Side-chain replacements in a minibinder against an HNH endonuclease

The target is an HNH endonuclease from Actinomycetota.

Target sequence: MGSQVRSRNGNARRKAVARLRAEGRPCWICEAFGRQSAIDYSLPARHPMSFECDELIPVSCGGSPTDPANLAATHRRCNEWRSNHSVEWVLARAAAARGAATARASTSRRWL

Starting binder sequence: MSEEGIGSLLSRFLRLYYRVFRAVLREARRTGDTGVSEENVREVVPFFFRIIFYNFIRAARRKQ

In silico complex, binder last:
């Protein structure tokens, strides 16, 4: 049950990640933050801007590491920054960043 | 008064949207992110729904 099950799950994970990578998505965290989100899929795996597979519901919280409905693309550095935090946490941080950007542009006439 | 198909679907979507919206706002307050307004949360919640819809569409397409 234990080690052989983990081996089969490891292959299933690799396959799910390869399928996700092939879709060529942008980094969802950078999209939420409103910054440049494209991923250069030619970058080596150790590069901070390389592709990394992210779980919408983290595995430590019971999220599937293989279900495509639970997977999204990120830059490696964004995935590391998120760690095992919830989507709500990420979106709250993105909202805070957008609020700071709005404050910097407070002289704009957006209320007009 | 039987617009239940359209009205019910819209009502369900709005409830889900509002629930996610409140959860993000609550999380921002819980983590001490000062300066987060409801407008800022309104800007980010749609990005989450775009991911959800994209994943759902991709899964549905593979089943065909």
């Amino acid at each position: 049950m234990g080690s052989q099950v983990r081996s089969r799950n490891g292959n299933a994970r690799r396959k799910a990640v390869a399928r996700l990578r092939a879709e060529g998505r942008p980094c969802w965290i950078c999209e939420a933050f409103g910054r440049q989100s494209a991923i250069d899929y030619s970058l080596p795996a150790r590069h901070p801007m390389s592709f990394e597979c992210d779980e919408l519901i983290p595995v430590s919280c019971g999220g599937s590491p293989t279900d495509p409905a639970n997977l999204a693309a990120t830059h490696r550095r964004c995935n590391e920054w998120r760690s095992n935090h919830s989507v709500e946490w990420v979106l709250a941080r993105a909202a805070a960043a957008r609020g700071a950007a709005t404050a910097r542009a407070s002289t704009s006439r957006r209320w007009l | 008064m039987s617009e239940e198909g359209i009205g019910s679907l819209l009502s369900r979507f709005l409830r889900l949207y509002y629930r996610v919206f409140r959860a993000v706002l609550r999380e921002a307050r819980r983590t001490g992110d000062t300066g987060v307004s409801e407008e800022n949360v309104r800007e980010v919640v749609p990005f989450f729904f775009r991911i959800i819809f994209y994943n759902f569409i991709r899964a549905a397409r593979r089943k065909q």

All structures and effects described here are computed, from models assessed at the binding interface, and none is measured.

1. Ala59Glu, in the binder's second helix, is predicted to strengthen binding. The alanine has no steady partner, whereas the longer glutamate reaches target Pro68 and packs against it. No salt bridge appears, so any benefit probably comes from the side chain's reach. This mutant becomes the parent, the design on which further replacements are made.

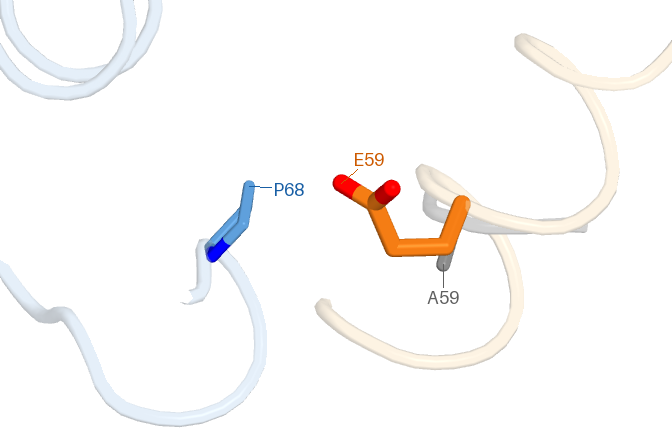
Ala59Glu beside target Pro68, with the old side chain in gray, the new one in orange and the target in blue. These views use one predicted model apiece and draw its polar contacts as dashes; a bond that most other predictions lack is treated as absent in the text.

2. With Glu27Gln + Ala28Pro + Phe47Tyr, predicted affinity decreases sharply. In the parent, Glu27 and Ala28 of the first helix lie against target Ala92, with Glu27 also touching Glu88 and Trp89, while Phe47 of the second helix covers target Glu31, Ala32 and Arg98. The mutant cannot be placed reliably on the target. Proline, which disrupts helical hydrogen bonding, is a natural suspect, but the replacements cannot be judged separately.

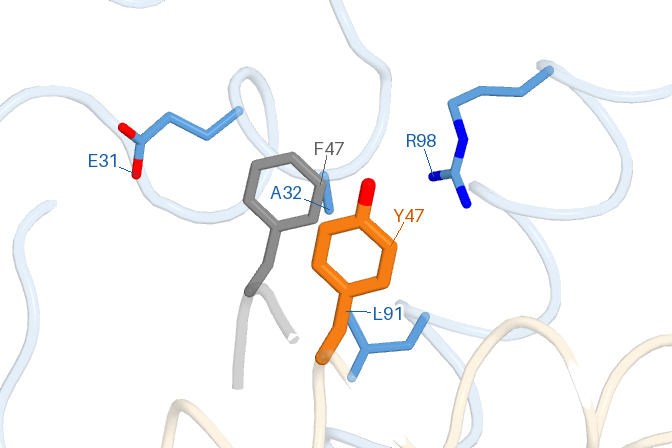
Phe47Tyr with target Glu31, Ala32, Leu91 and Arg98.

3. Tyr54Arg makes computed binding go down steeply. The tyrosine, on the second helix, packs against target Glu23 and Arg25 and hydrogen-bonds to Glu23. Arginine gives up these contacts and brings a positive charge close to Arg25, which probably repels it. The binder's Arg58 also loses its hold on target Pro68.

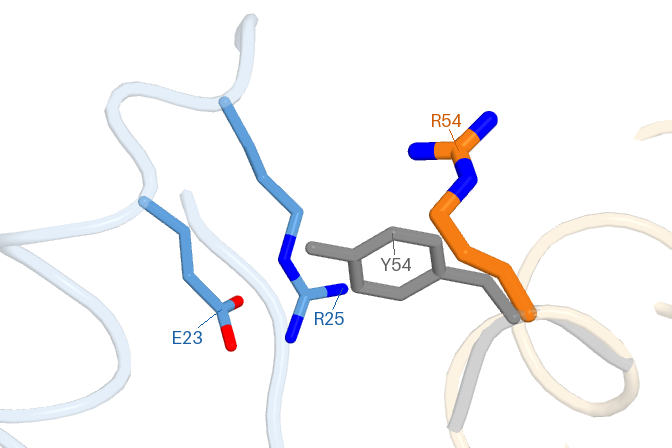
Tyr54Arg with target Glu23 and Arg25.

4. The Ala28Gln mutant underperforms badly in silico. Alanine's methyl group fits against target Ala92, but the longer, polar glutamine only grazes it. New contacts elsewhere, including a salt bridge from binder Glu43 to target Arg98, do not compensate. This spot between the two helices seems to suit a small side chain.

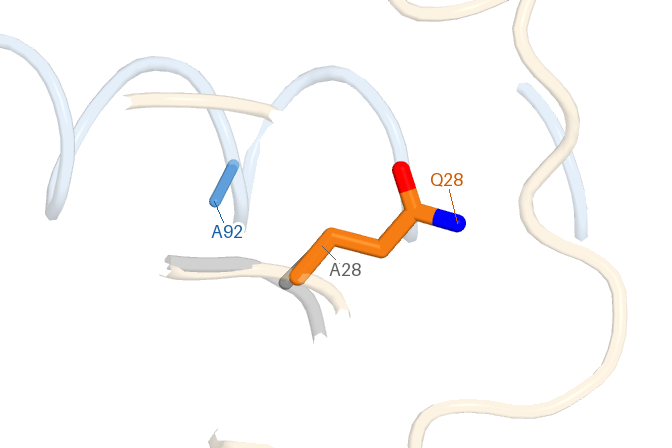
Ala28Gln beside target Ala92.

5. Ile51Arg is much less likely to bind, by the model. The isoleucine, midway along the second helix, rests on a hydrophobic patch formed by target Trp28 and Leu56. Arginine trades this packing for a salt bridge with target Glu31, and the binder's Asn55 loses its hydrogen bonds to the backbone of target Pro68 and Leu71. An ion pair is apparently poor payment for those losses.

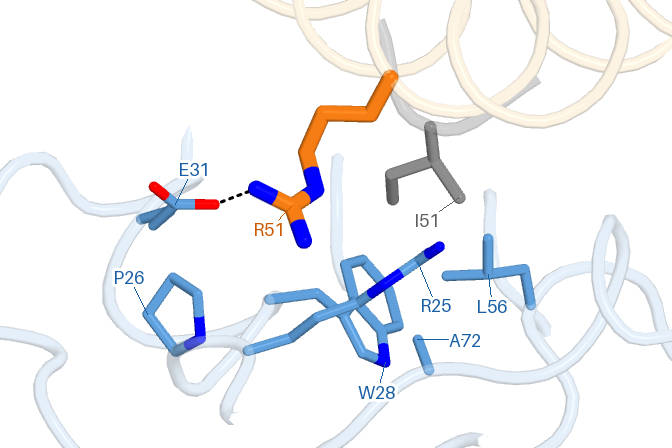
Ile51Arg with target residues including Trp28, Glu31 and Leu56.

6. Val41Ala, also in the second helix, is predicted to weaken binding greatly. Both side chains merely brush target Ala95, and the binder's Asn40 even gains a hydrogen bond to that residue's backbone. The contacts do not explain the loss, though the valine may help support the binder's own fold.

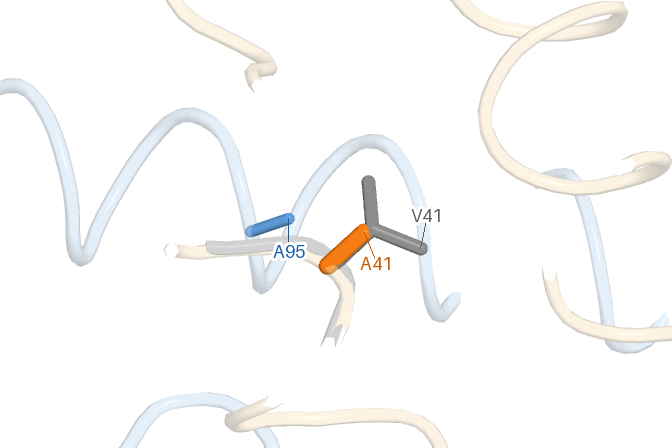
Val41Ala near target Ala95.

7. For Val36Thr + Phe47Tyr + Tyr54Arg, computed binding falls far below the parent's. In the loop between the binder's helices, Thr36 exchanges valine's packing on target Ala95 and Ala96 for a hydrogen bond to the Ala96 backbone. Tyr47 keeps target Arg98 but leaves Glu31 and Ala32, and Arg54 again sits near the like charge of target Arg25. Since Tyr54Arg is so costly alone, we learn little about the other two.

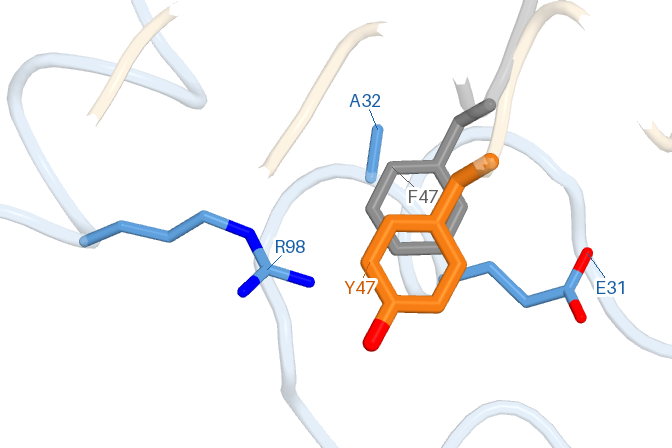
Phe47Tyr with target Glu31, Ala32 and Arg98.

8. Asp33Leu increases predicted affinity. This loop aspartate forms a salt bridge with target Arg93 in the starting design, but in the parent it only skims target Ala96. Leucine settles against Ala92, Arg93 and Ala96, and the binder's Val44 gains contact with target Arg98. Two alanines and the hydrocarbon stem of an arginine offer a largely nonpolar surface, which plausibly explains the preference. We carry Leu33 forward with Glu59.

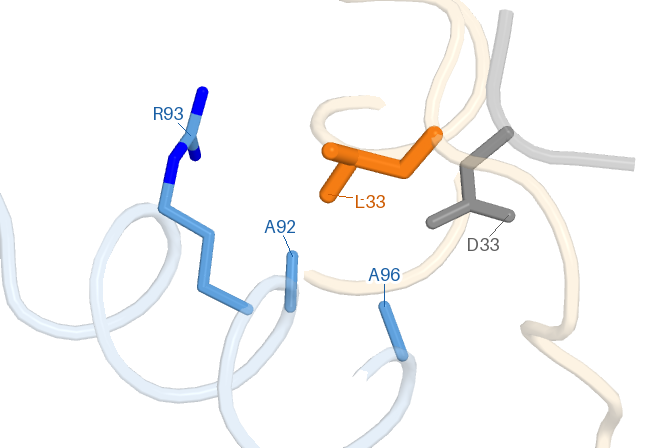
Asp33Leu with target Ala92, Arg93 and Ala96.

9. Thr31Glu leaves computed binding essentially unchanged. The threonine, at the end of the first helix, makes only glancing contact with target Arg93, and glutamate forms a salt bridge with it. Water competes for exposed charges, which may be why the pairing earns nothing. The parent keeps Thr31.

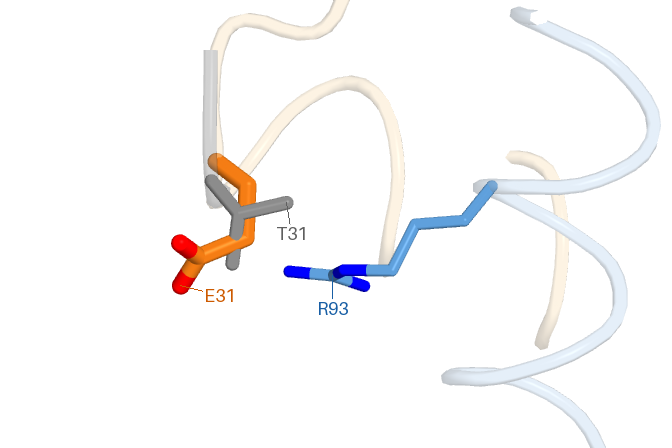
Thr31Glu beside target Arg93.

10. Ala23Glu, in the first helix, performs about as well as the parent in silico. Both side chains pack against target Glu88, although the binder's Val44 loses contact with target Arg98. A second acid next to Glu88 might seem unwelcome, but the flexible side chain can presumably turn its charge toward water. Ala23 stays.

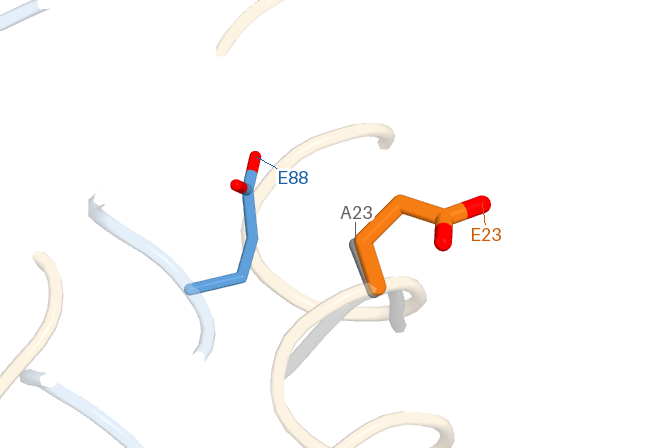
Ala23Glu beside target Glu88.

11. With Thr31Val, the binder is far less likely to bind, by the model. No dependable pose emerges, and the loss of threonine's faint contact with target Arg93 hardly accounts for that. Valine has nearly the same shape but no hydroxyl. Because glutamate is tolerated here, we can infer that this helix end prefers a polar side chain.

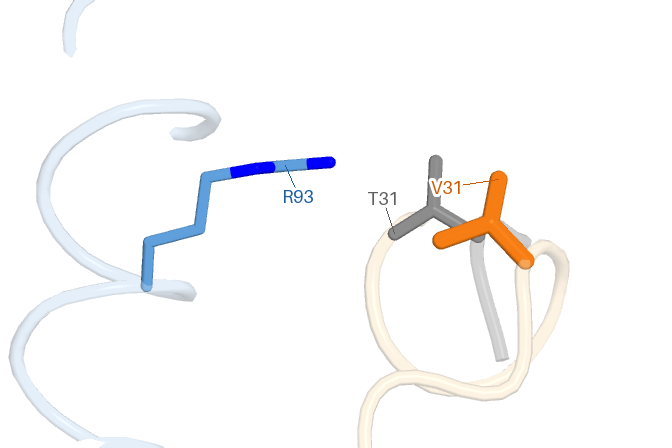
Thr31Val near target Arg93, with the mutant laid onto the parent's pose.

12. Predicted affinity decreases with Val44Ile. The valine, on the second helix, nestles among target Leu91, Ala94, Ala95 and Arg98. Isoleucine is larger by one carbon, yet it loses Ala94 while keeping the others. The site appears to be closely fitted to valine, so that extra bulk spoils the packing.

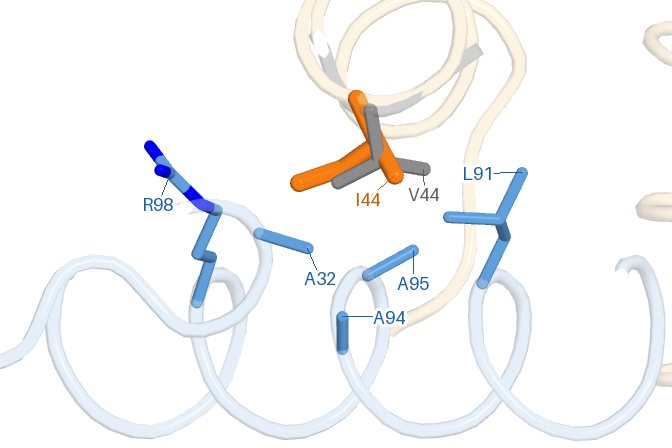
Val44Ile with target Ala32, Leu91, Ala94, Ala95 and Arg98.

13. Ala23Val + Leu33Met + Val36Ile is predicted to weaken binding severely. In the parent, Ala23 touches target Glu88, while Leu33 and Val36 together cover target Ala92, Arg93, Ala95 and Ala96. The new residues are all still hydrophobic, yet the model finds no trustworthy arrangement for the complex. Shape may matter as much as chemical class, but we cannot tell which replacement is responsible.

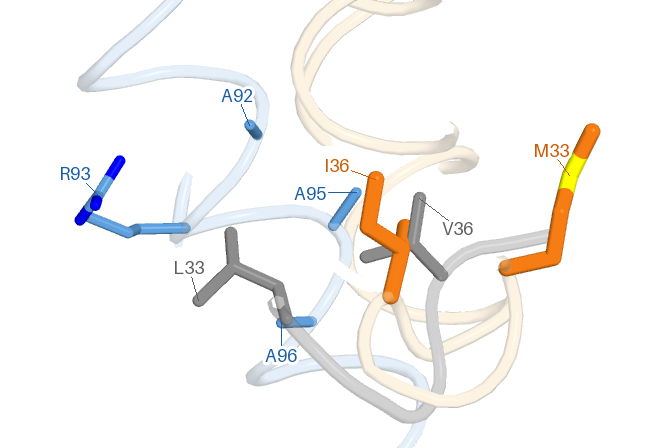
Val36Ile and Leu33Met with target Ala92, Arg93, Ala95 and Ala96, with the mutant laid onto the parent's pose.

14. Phe13Tyr + Tyr54Gln + Arg58Ala outperforms the parent in silico. Position 13, in the first helix, has no steady target contact before or after. Gln54 keeps the packing on target Arg25 but leaves Glu23. Ala58 gives up arginine's salt bridge with target Glu23 and its hydrogen bond to the Pro68 backbone, and the binder's Glu27 loses a salt bridge with target Arg93. Such losses do not explain a gain. Removing a positive charge near Arg25 might help, but no replacement can be credited alone. All three pass into the new parent.

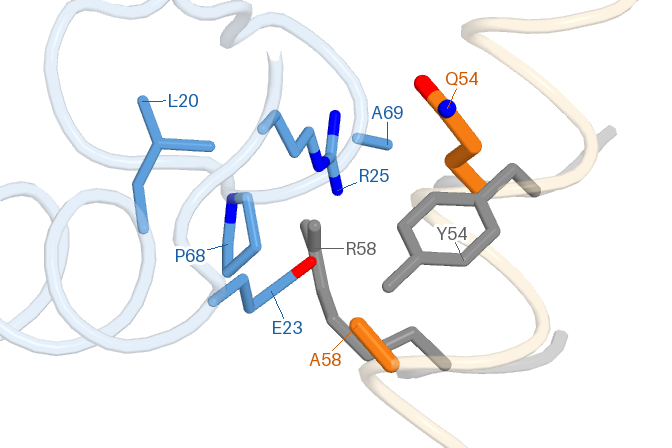
Arg58Ala and Tyr54Gln with target residues including Glu23, Arg25 and Pro68.

15. Phe47Val makes no appreciable difference to predicted affinity. Valine keeps the packing on target Glu31 and Ala32 but no longer reaches Arg98, while binder Glu27 and Val36 regain contact with target Ala92 and Ala95, respectively. A smaller hydrophobic group seems sufficient here. The parent retains Phe47.

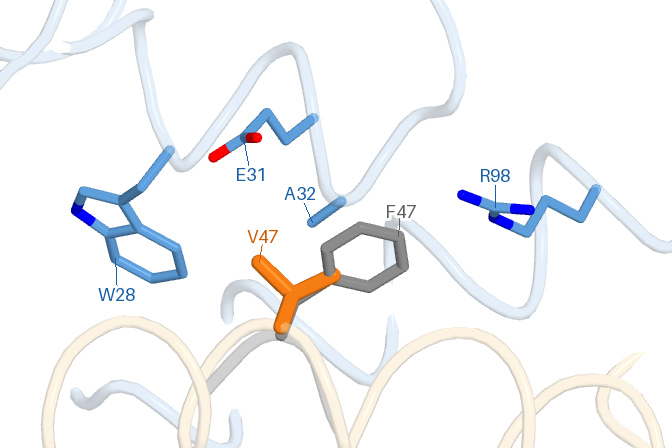
Phe47Val with target Trp28, Glu31, Ala32 and Arg98.

16. Computed binding drops heavily with Val44Pro. Proline touches target Ala94, Ala95 and Arg98 but loses Leu91, and farther along the helix the binder's Ile51 comes away from target Leu56 and Ala72. Proline cannot donate a backbone hydrogen bond, so it may distort the helix. As with isoleucine, a different shape seems to fit this site less well.

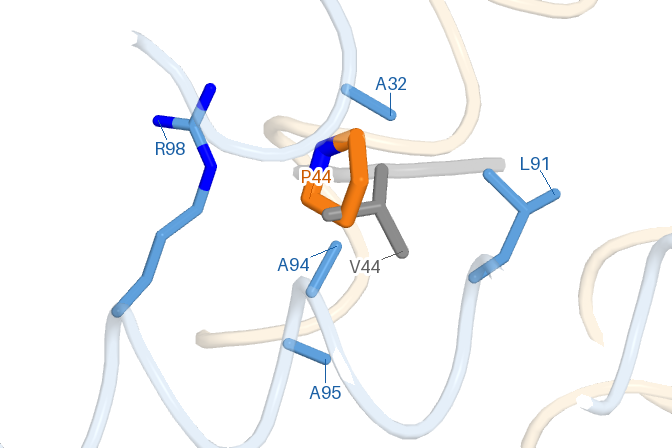
Val44Pro with target Ala32, Leu91, Ala94, Ala95 and Arg98.

17. Ala23Glu + Val36Ala + Asn40Asp underperforms by a wide margin in silico. In the parent these positions pack on target Glu88, Ala96 and Ala95, respectively, and in the mutant none has a steady partner. The binder shifts, with its Arg12 forming a salt bridge to target Asp67 and its Tyr13 meeting target Ala69. Ala23Glu alone is neutral in an earlier parent, so suspicion falls on the shortened loop residue, the new charge at position 40, or the combination.

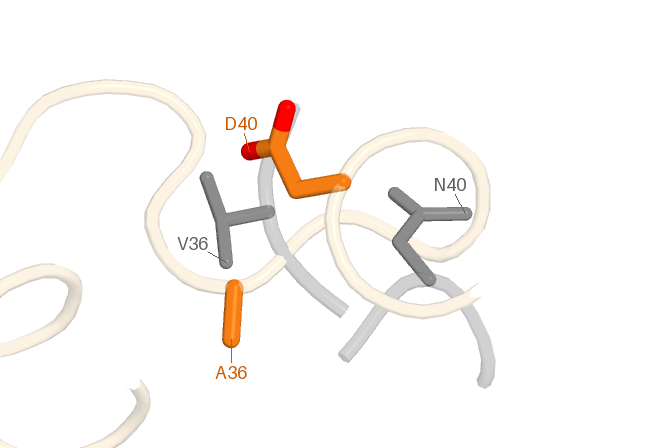
Asn40Asp and Val36Ala, with the parent laid onto the new pose and no target residue close enough to be drawn.

The best design is mutant 14, which carries Phe13Tyr + Asp33Leu + Tyr54Gln + Arg58Ala + Ala59Glu. It is predicted to bind far better than the starting design, and its interface is modelled with confidence, although Glu59 no longer makes a steady target contact.

Final binder sequence: MSEEGIGSLLSRYLRLYYRVFRAVLREARRTGLTGVSEENVREVVPFFFRIIFQNFIAEARRKQ

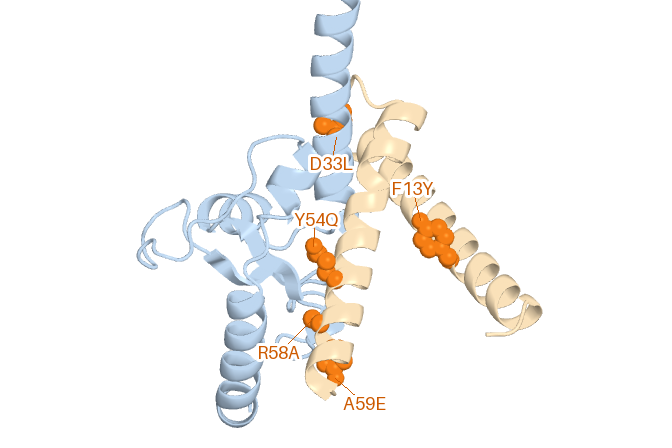
The whole final complex, with the target in pale blue, the binder in pale orange and the side chains that differ from the start as orange spheres.

So what does this target want? The predictions favor closely fitted nonpolar side chains along the target helix from Glu88 to Ala96. On the binder, that means a small alanine at 28, leucine over aspartate at 33, and valine over isoleucine or proline at 44. Binder Val24 and Val36 pack on the same helix, though neither is varied alone, and Val41 is worth keeping despite its marginal contact.

Elsewhere, the models favor hydrophobic Ile51 on target Trp28 and Leu56, near binder Asn55, which hydrogen-bonds to target Arg25 and to the backbone of Pro68, Ala69 and Leu71. Binder position 47 accepts phenylalanine or valine, position 31 prefers a polar residue, and position 54 accommodates uncharged tyrosine or glutamine beside target Arg25.

The predictions argue against arginine at binder positions 51 and 54, proline within the contacting helices, and extra bulk at snug sites. They also give little reason to chase salt bridges, since adding one at position 31 changes nothing and the best design does without the one at 58.